Reshaping a two-helix minibinder against an Rrf2 family regulator

The target, an Rrf2 family transcriptional regulator from Bacillales: MNSDFSVAVHCVAFLAEKRNQRVTSEDIAQSVSVHPARLRKILSILRKENLIASKEGAKGGFTLSDPPERITLDKIFKITSKETLVPKCPDSNENCPIGRNLSNILIRVCHNAEQHFLNYLKGVTIQDIIDEINRSEGSV

The starting design, a 66-residue minibinder: DEEKRKKRKKELEEVEKEIQKMAKRVLFLLKKFGASPSTIKQVKNYFDHMIDLIEELMHIFFGPNN

Structure prediction before any mutation:
Amino acid sequence: MNSDFSVAVHCVAFLAEKRNQRVTSEDIAQSVSVHPARLRKILSILRKENLIASKEGAKGGFTLSDPPERITLDKIFKITSKETLVPKCPDSNENCPIGRNLSNILIRVCHNAEQHFLNYLKGVTIQDIIDEINRSEGSV
Amino acid sequence: DEEKRKKRKKELEEVEKEIQKMAKRVLFLLKKFGASPSTIKQVKNYFDHMIDLIEELMHIFFGPNN
């Protein structure tokens, strides 16, 4: 039930922990525990947006493109979250002037809520996630 | 450090509360102005998804037992 955002955060954190070693998709799949087809889709998005780099062949795999302290969670959110509120007021069934204004208000409210979350995410880096994971594993 | 971790957790909890408040208010307005059930459902699903993302981030960053 994990979102693409959550899976992507896990993937990027795993790659960052490996200190730019080349990591195979099988290595990532084992760590993140998601269906291989879904993982391939998410890795493709991350590669297209230059958060990770890949090489084919026997020495192939994935590495992180930027240092983890420079990768903020808002970047991951933006590339993995495509959902948009598309409010609609049918002209025949609703008061058209009120319906149009309600649509605009809904778009603004949804955008403002998303921006509020994004502002928080700008302050959190992949290095922050790694530091927390390492603290928890140290206590096991 | 631990102080920064507590601050980050508190801030994320406040973001969640604020977004829940926004959702409650906008859903109230939609019902008041007679928005279609389909529109109300779409808006509710949008906010529910955002809340789910926030809670997933809480588990990643702070763990279920914290």

The site centred on a target helix presenting Leu102, Leu106, Val109, Cys110, Ala113, Phe117 and Tyr120. Around it lay the target's N-terminal residues, the loop around Pro87 and a charged patch containing Asp128, Glu132 and Arg135. Both binder helices lay along this largely hydrophobic surface.

All structures and outcomes here were computed, and none was measured in a laboratory. Each variant was built on the baseline, the best design up to that point, and compared with it. Replacements always refer to the binder.

Variant 1. p.Val26Leu outperformed the starting design in silico. In the binder's first helix, Val26 had rested against target Val109. Leucine kept that contact and also reached target Leu106, so its extra length probably filled out this hydrophobic patch. The variant became the baseline.

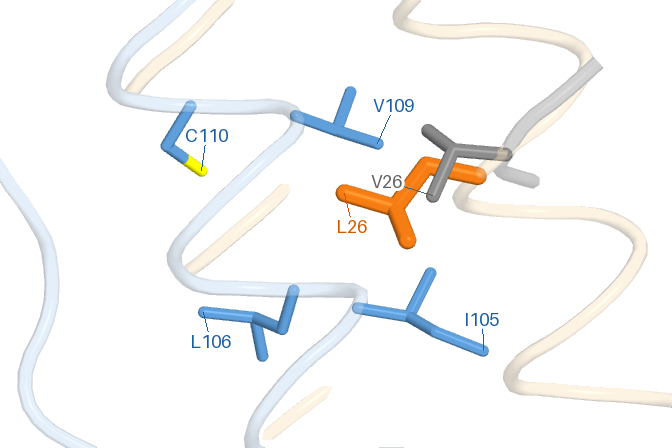
The p.Val26Leu replacement beside target Leu106 and Val109, with the old side chain gray, the new one orange and target residues blue. These views use one predicted model apiece and draw its polar contacts as dashes; only those that persist from model to model count as bonds in the text.

Variant 2. p.Tyr46Trp performed on a par with the baseline and was not kept. Tyr46, in the binder's second helix, had lain against the target loop from Thr84 to Pro87 and hydrogen-bonded to the backbone of target Cys110. Tryptophan gave up that bond, along with target Leu85 and Val86, but reached Ala113, which binder Met50 no longer touched. The broader ring may have made up for the losses.

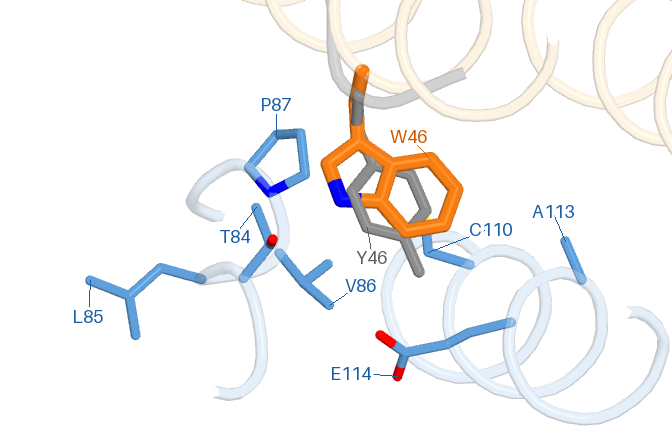
The p.Tyr46Trp replacement among target Thr84, Pro87, Cys110 and Ala113.

Variant 3. Together, p.Arg8Lys and p.Leu53Ala made no clear difference, and the baseline stood. Lysine in the first helix retained the backbone hydrogen bond to target Tyr120 but lost arginine's salt bridges to Asp128 and Glu132. Alanine in the second helix still touched target Phe5, Phe77 and Phe117, while binder His49 gained a hydrogen bond to target Ser81. Neither original side chain appeared essential.

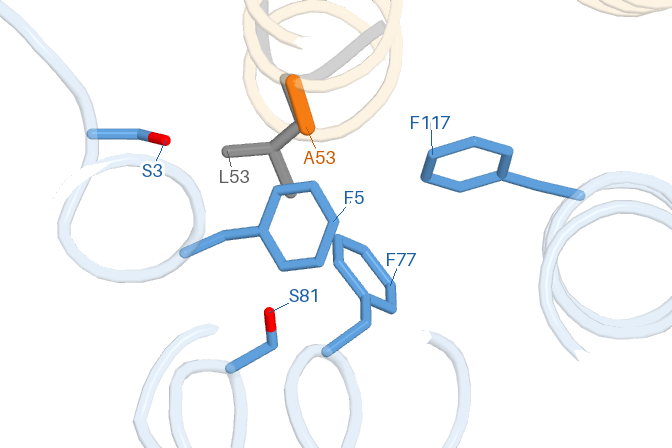
The p.Leu53Ala replacement with target Phe5, Phe77 and Phe117.

Variant 4. The pair p.Leu26Ile and p.Phe62Met matched the baseline without displacing it. Isoleucine held on to target Leu106 and Val109 and added Ile105, suggesting that either isomer suited this patch. Near the end of the second helix, Phe62 had only grazed target Tyr120, and methionine found no lasting partner.

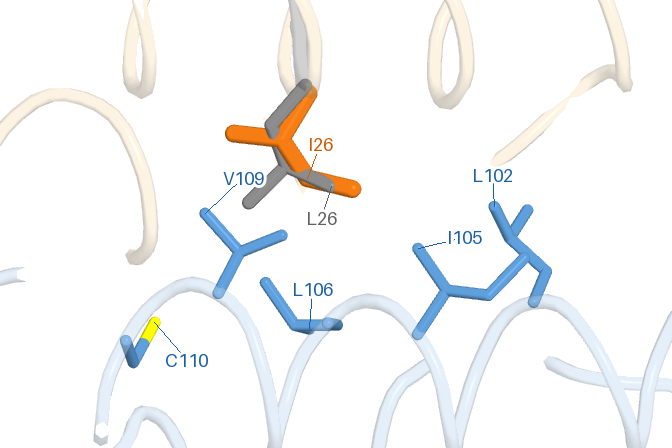
The p.Leu26Ile replacement beside target Ile105, Leu106 and Val109.

Variant 5. p.Phe47Arg underperformed by a wide margin in silico and was discarded. From the second helix, Phe47 had covered target Cys110 and Ala113, whereas arginine made no stable contact with the target. Binder Ile19 and Met50 also lost their hold on Ala113. These small, uncharged target residues offer nothing to offset a buried charge, which probably explains why the surrounding packing loosened too.

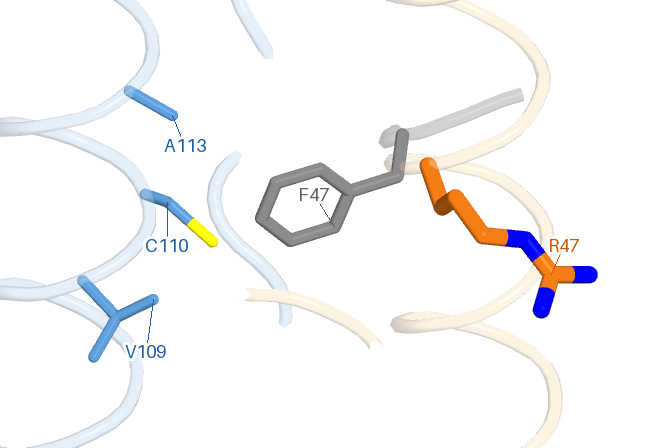
The p.Phe47Arg replacement facing target Val109, Cys110 and Ala113.

Variant 6. Combining p.Thr39Leu with p.Leu53Gln outperformed the baseline in silico, and both were carried forward. Thr39, early in the second helix, had hardly reached the target, but leucine settled against its Lys88 and Leu106. Gln53 stayed with target Phe5 and Phe77 and left Phe117, which binder Leu57 picked up. Binder Leu30 and Phe33 also gained contacts with target Ile98 and Leu102, respectively. Better hydrophobic coverage at this end is a plausible explanation, although neither replacement was tested alone.

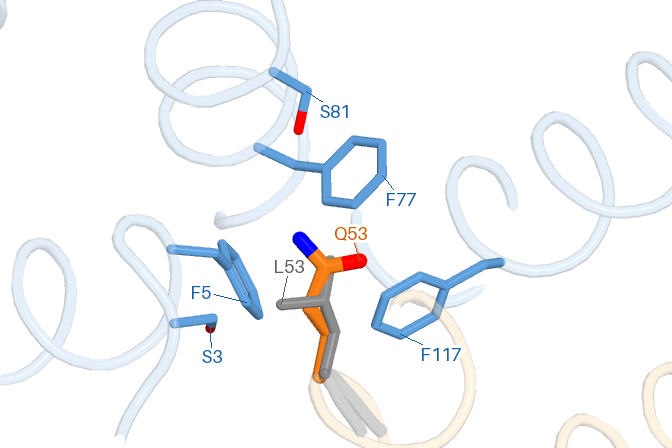
The p.Leu53Gln replacement near target Phe5, Phe77 and Phe117.

Variant 7. With p.Leu30Met and p.Met50Asn, the design underperformed heavily in silico, and both were dropped. Leu30, late in the first helix, had touched target Ile98 and Leu102, while methionine met Leu106 instead. In the second helix, Met50 had lain across target Ala113 and Glu114, but the shorter, polar asparagine merely brushed Phe77. Binder Phe33 and Leu39 also lost target Leu102 and Lys88, respectively. Either replacement, or both, could have been responsible.

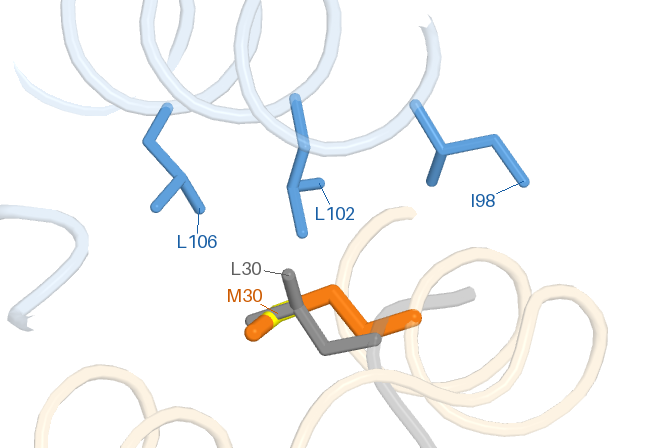
The p.Leu30Met replacement with target Ile98, Leu102 and Leu106.

Variant 8. p.Tyr46Trp with p.Phe61Tyr came out level with the baseline, which was retained. Tryptophan again traded the hydrogen bond to target Cys110 for contact with Ala113. Late in the second helix, Tyr61 touched the same target residues as phenylalanine had: Val124, Asp128, Ile129 and Glu132. This partly polar patch seemed to tolerate the added hydroxyl.

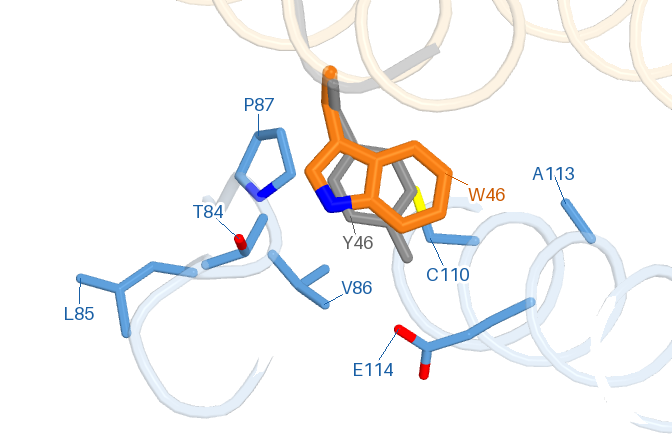
The p.Tyr46Trp replacement near target Pro87, Cys110 and Ala113.

Variant 9. p.Val43Ile left performance essentially unchanged and was set aside. Both side chains at this second-helix position sat against target Pro87 and Leu106. The extra carbon apparently fitted, but it reached no new partner.

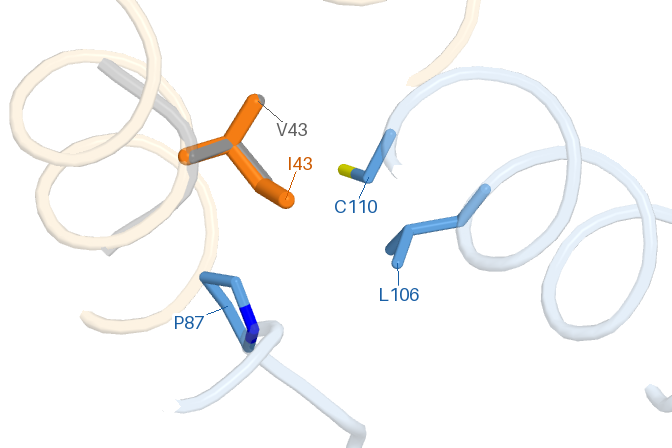
The p.Val43Ile replacement beside target Pro87 and Leu106.

Variant 10. No clear change followed p.Leu57Ile, so leucine stayed. Branching closer to the backbone moved this second-helix residue's contacts from target Leu73 and Phe117 to Phe5 and Val9, while binder Gln53 took up Phe117. One set of hydrophobic partners seemed about as good as the other.

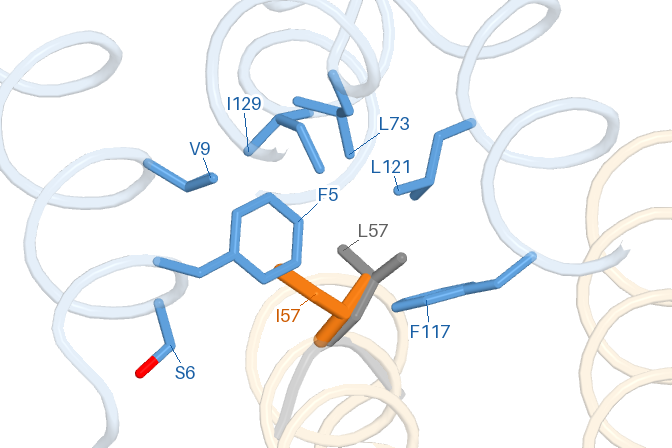
The p.Leu57Ile replacement among target Phe5, Val9, Leu73 and Phe117.

Variant 11. The second-helix replacements p.Glu56Asp and p.Ile60Met performed much like the baseline and were not adopted. The shorter aspartate lost target Asn2 but preserved the hydrogen bonds to Ser3 and Ser6. Methionine still touched target Ser6 and Val9, though no longer His10 or Ile129. The surviving hydrogen bonds may have been enough to secure this end.

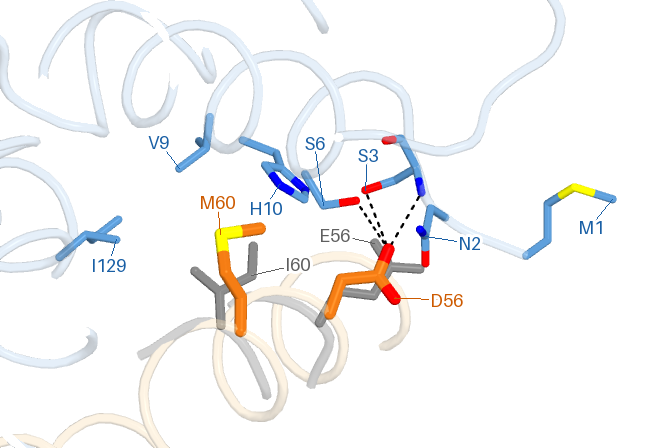
The p.Glu56Asp and p.Ile60Met replacements near target Ser3, Ser6, Val9 and His10.

Variant 12. Pairing p.Arg8Ile with p.Leu30Ile produced another tie, leaving the baseline in place. Ile8 kept the backbone hydrogen bond to target Tyr120 and still touched Asp128. It could not form arginine's salt bridge, but binder Lys4 now paired with Asp128, perhaps compensating. Ile30 preserved leucine's contacts with target Ile98 and Leu102.

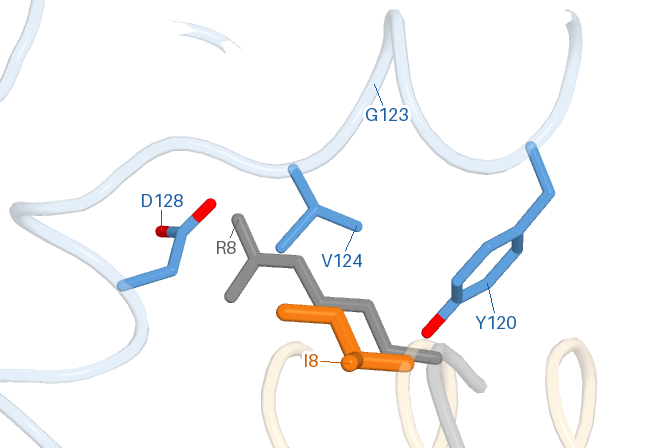
The p.Arg8Ile replacement beside target Tyr120 and Asp128.

Variant 13. p.Leu12Tyr underperformed in silico and was rejected. This first-helix residue touched target Tyr120 both before and after, although binder Leu57 lost target Phe117. The larger, hydroxyl-bearing ring may have crowded its neighbours, but the contacts alone did not settle the cause.

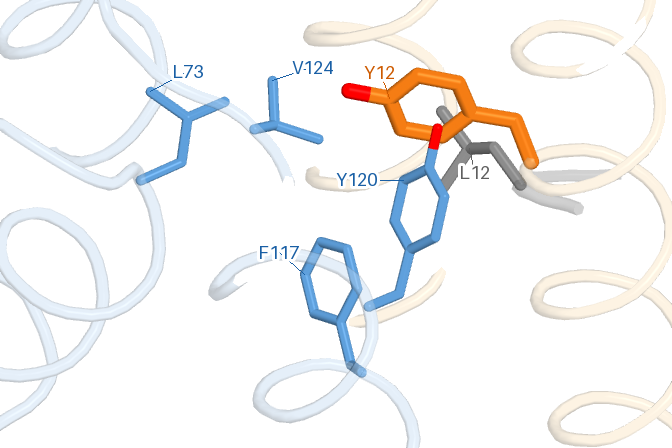
The p.Leu12Tyr replacement near target Phe117 and Tyr120.

Variant 14. A design carrying p.Leu12Ile and p.Leu39Met ran even with the baseline and went no further. Ile12 maintained the contact with target Tyr120, consistent with a compact aliphatic side chain suiting that spot. The flexible Met39 kept target Lys88 and exchanged Leu106 for Cys89 and Ile98, while binder Leu30 picked up Leu106.

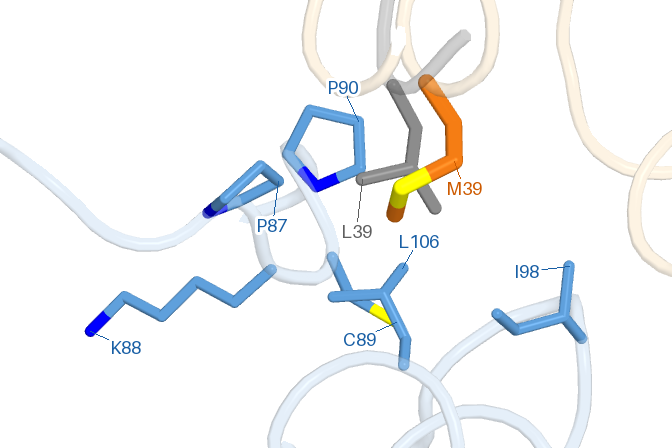
The p.Leu39Met replacement among target Lys88, Cys89, Ile98 and Leu106.

Variant 15. p.Asn66Gln had no appreciable effect and was not retained. At the binder's C-terminus, asparagine had only skimmed target Ser136, and glutamine made no persistent contact. There was probably little to gain or lose on this tail.

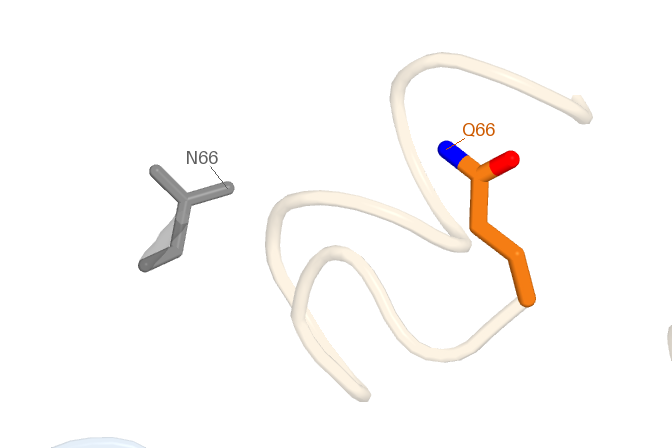
The p.Asn66Gln replacement, with the old binder laid onto the new pose and no target residue close enough to be drawn.

Variant 16. The baseline was equalled, but not replaced, by p.Glu2Thr with p.Gly34Ala. Threonine at the start of the first helix removed the salt bridge to target Arg135, a peripheral pairing that was probably worth little. In the loop between the binder's helices, glycine had made glancing contact with target Pro97 and Ile98, and alanine did so with Pro97 only.

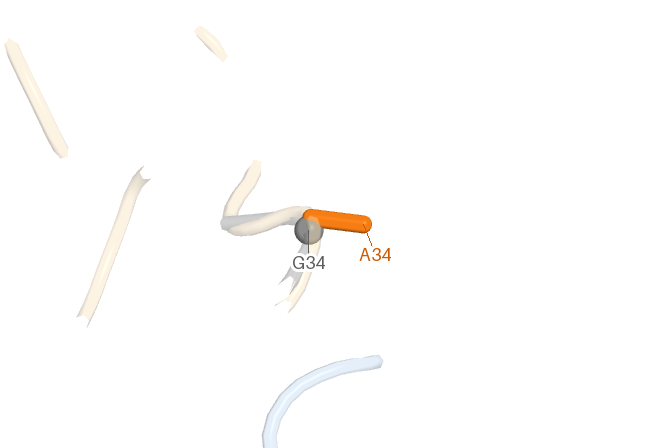
The p.Gly34Ala replacement, with no target residue close enough to be drawn.

Variant 17. p.Leu39Phe plus p.Tyr46Trp performed comparably to the baseline, and neither was kept. Phe39 spread along the target loop from Pro87 to Pro90 while retaining Leu106. Trp46 lost the hydrogen bond to target Cys110 and reached Ala113, which binder Phe47 and Met50 both gave up. Gains on the loop may have been offset by losses in the centre.

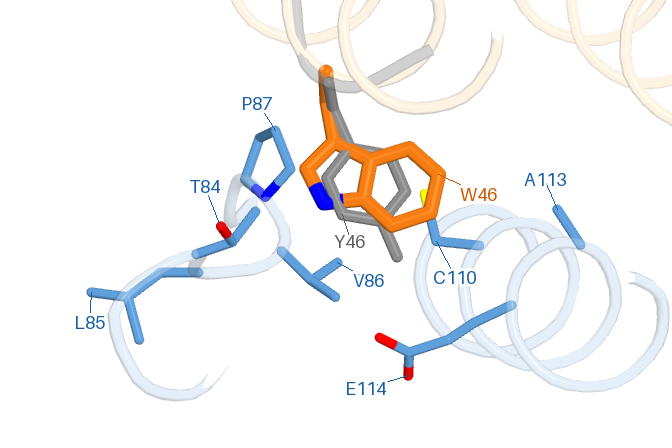
The p.Tyr46Trp replacement alongside target Val86, Pro87, Cys110 and Ala113.

Variant 18. p.Tyr46Val underperformed the baseline in silico and was abandoned. Valine touched target Leu85 and Pro87 but lost Thr84 and both the packing and the hydrogen bond at Cys110. Binder Leu30, Phe33 and Leu39 also shed the contacts gained in variant 6. Since tryptophan had managed without the hydrogen bond, the likelier problem was losing a ring that spanned the target's loop and helix.

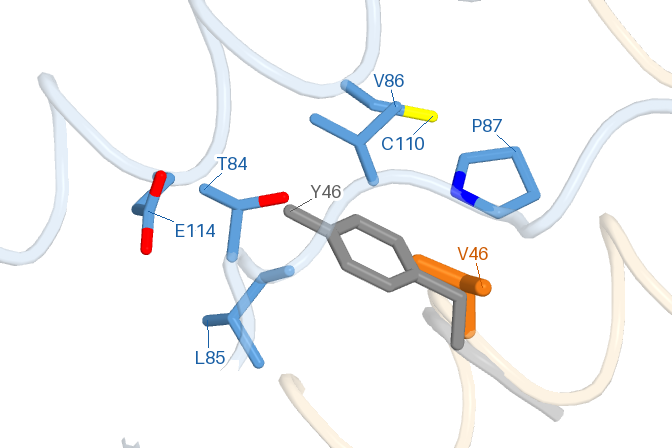
The p.Tyr46Val replacement near target Leu85, Pro87 and Cys110.

Variant 19. p.Tyr46Trp, tried alone on the current baseline, again finished level, so tyrosine remained. The indole ring lay against target Pro87, Cys110 and Ala113 without the hydrogen bond, and binder Met50 lost target Ala113 while gaining Phe117. Tryptophan appeared to redistribute the packing without improving it.

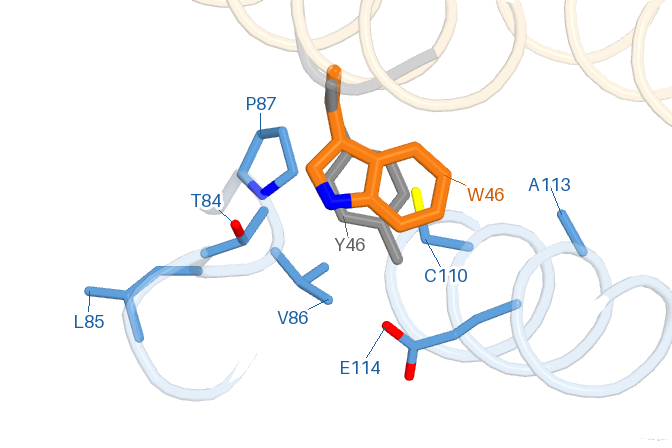
The p.Tyr46Trp replacement with target Pro87, Cys110 and Ala113.

The best design overall was variant 6, carrying p.Val26Leu, p.Thr39Leu and p.Leu53Gln. It far outperformed the starting design in silico, and its interface was predicted with confidence.

Its sequence: DEEKRKKRKKELEEVEKEIQKMAKRLLFLLKKFGASPSLIKQVKNYFDHMIDQIEELMHIFFGPNN

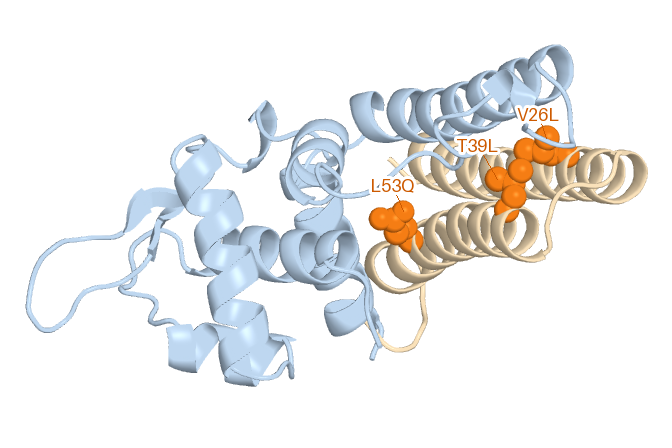
The final complex, with the target pale blue, the binder pale orange and the side chains that differ from the start shown as orange spheres.

The predictions favored continuous hydrophobic cover along the target helix from Leu102 to Tyr120. At the centre, that meant binder Phe47 over target Cys110 and Ala113, with Met50 alongside and a large aromatic at binder position 46 bridging target Pro87 and Cys110. Toward target Ile98, Leu102 and Leu106, leucine or isoleucine suited binder positions 26 and 30, valine or isoleucine suited 43, and leucine, methionine or phenylalanine served at 39.

At the other end, the predictions favored leucine or isoleucine at binder positions 12 and 57. Every variant kept an aromatic at 61 and an acidic residue at 56, the latter hydrogen-bonding to target Ser3 and Ser6 in the final design. Binder position 53 accepted small or polar side chains, and the salt bridges from positions 2 and 8 looked dispensable. The changes to avoid, by these predictions, were arginine at 47, a small side chain at 46, tyrosine at 12, and the combination of methionine at 30 with asparagine at 50.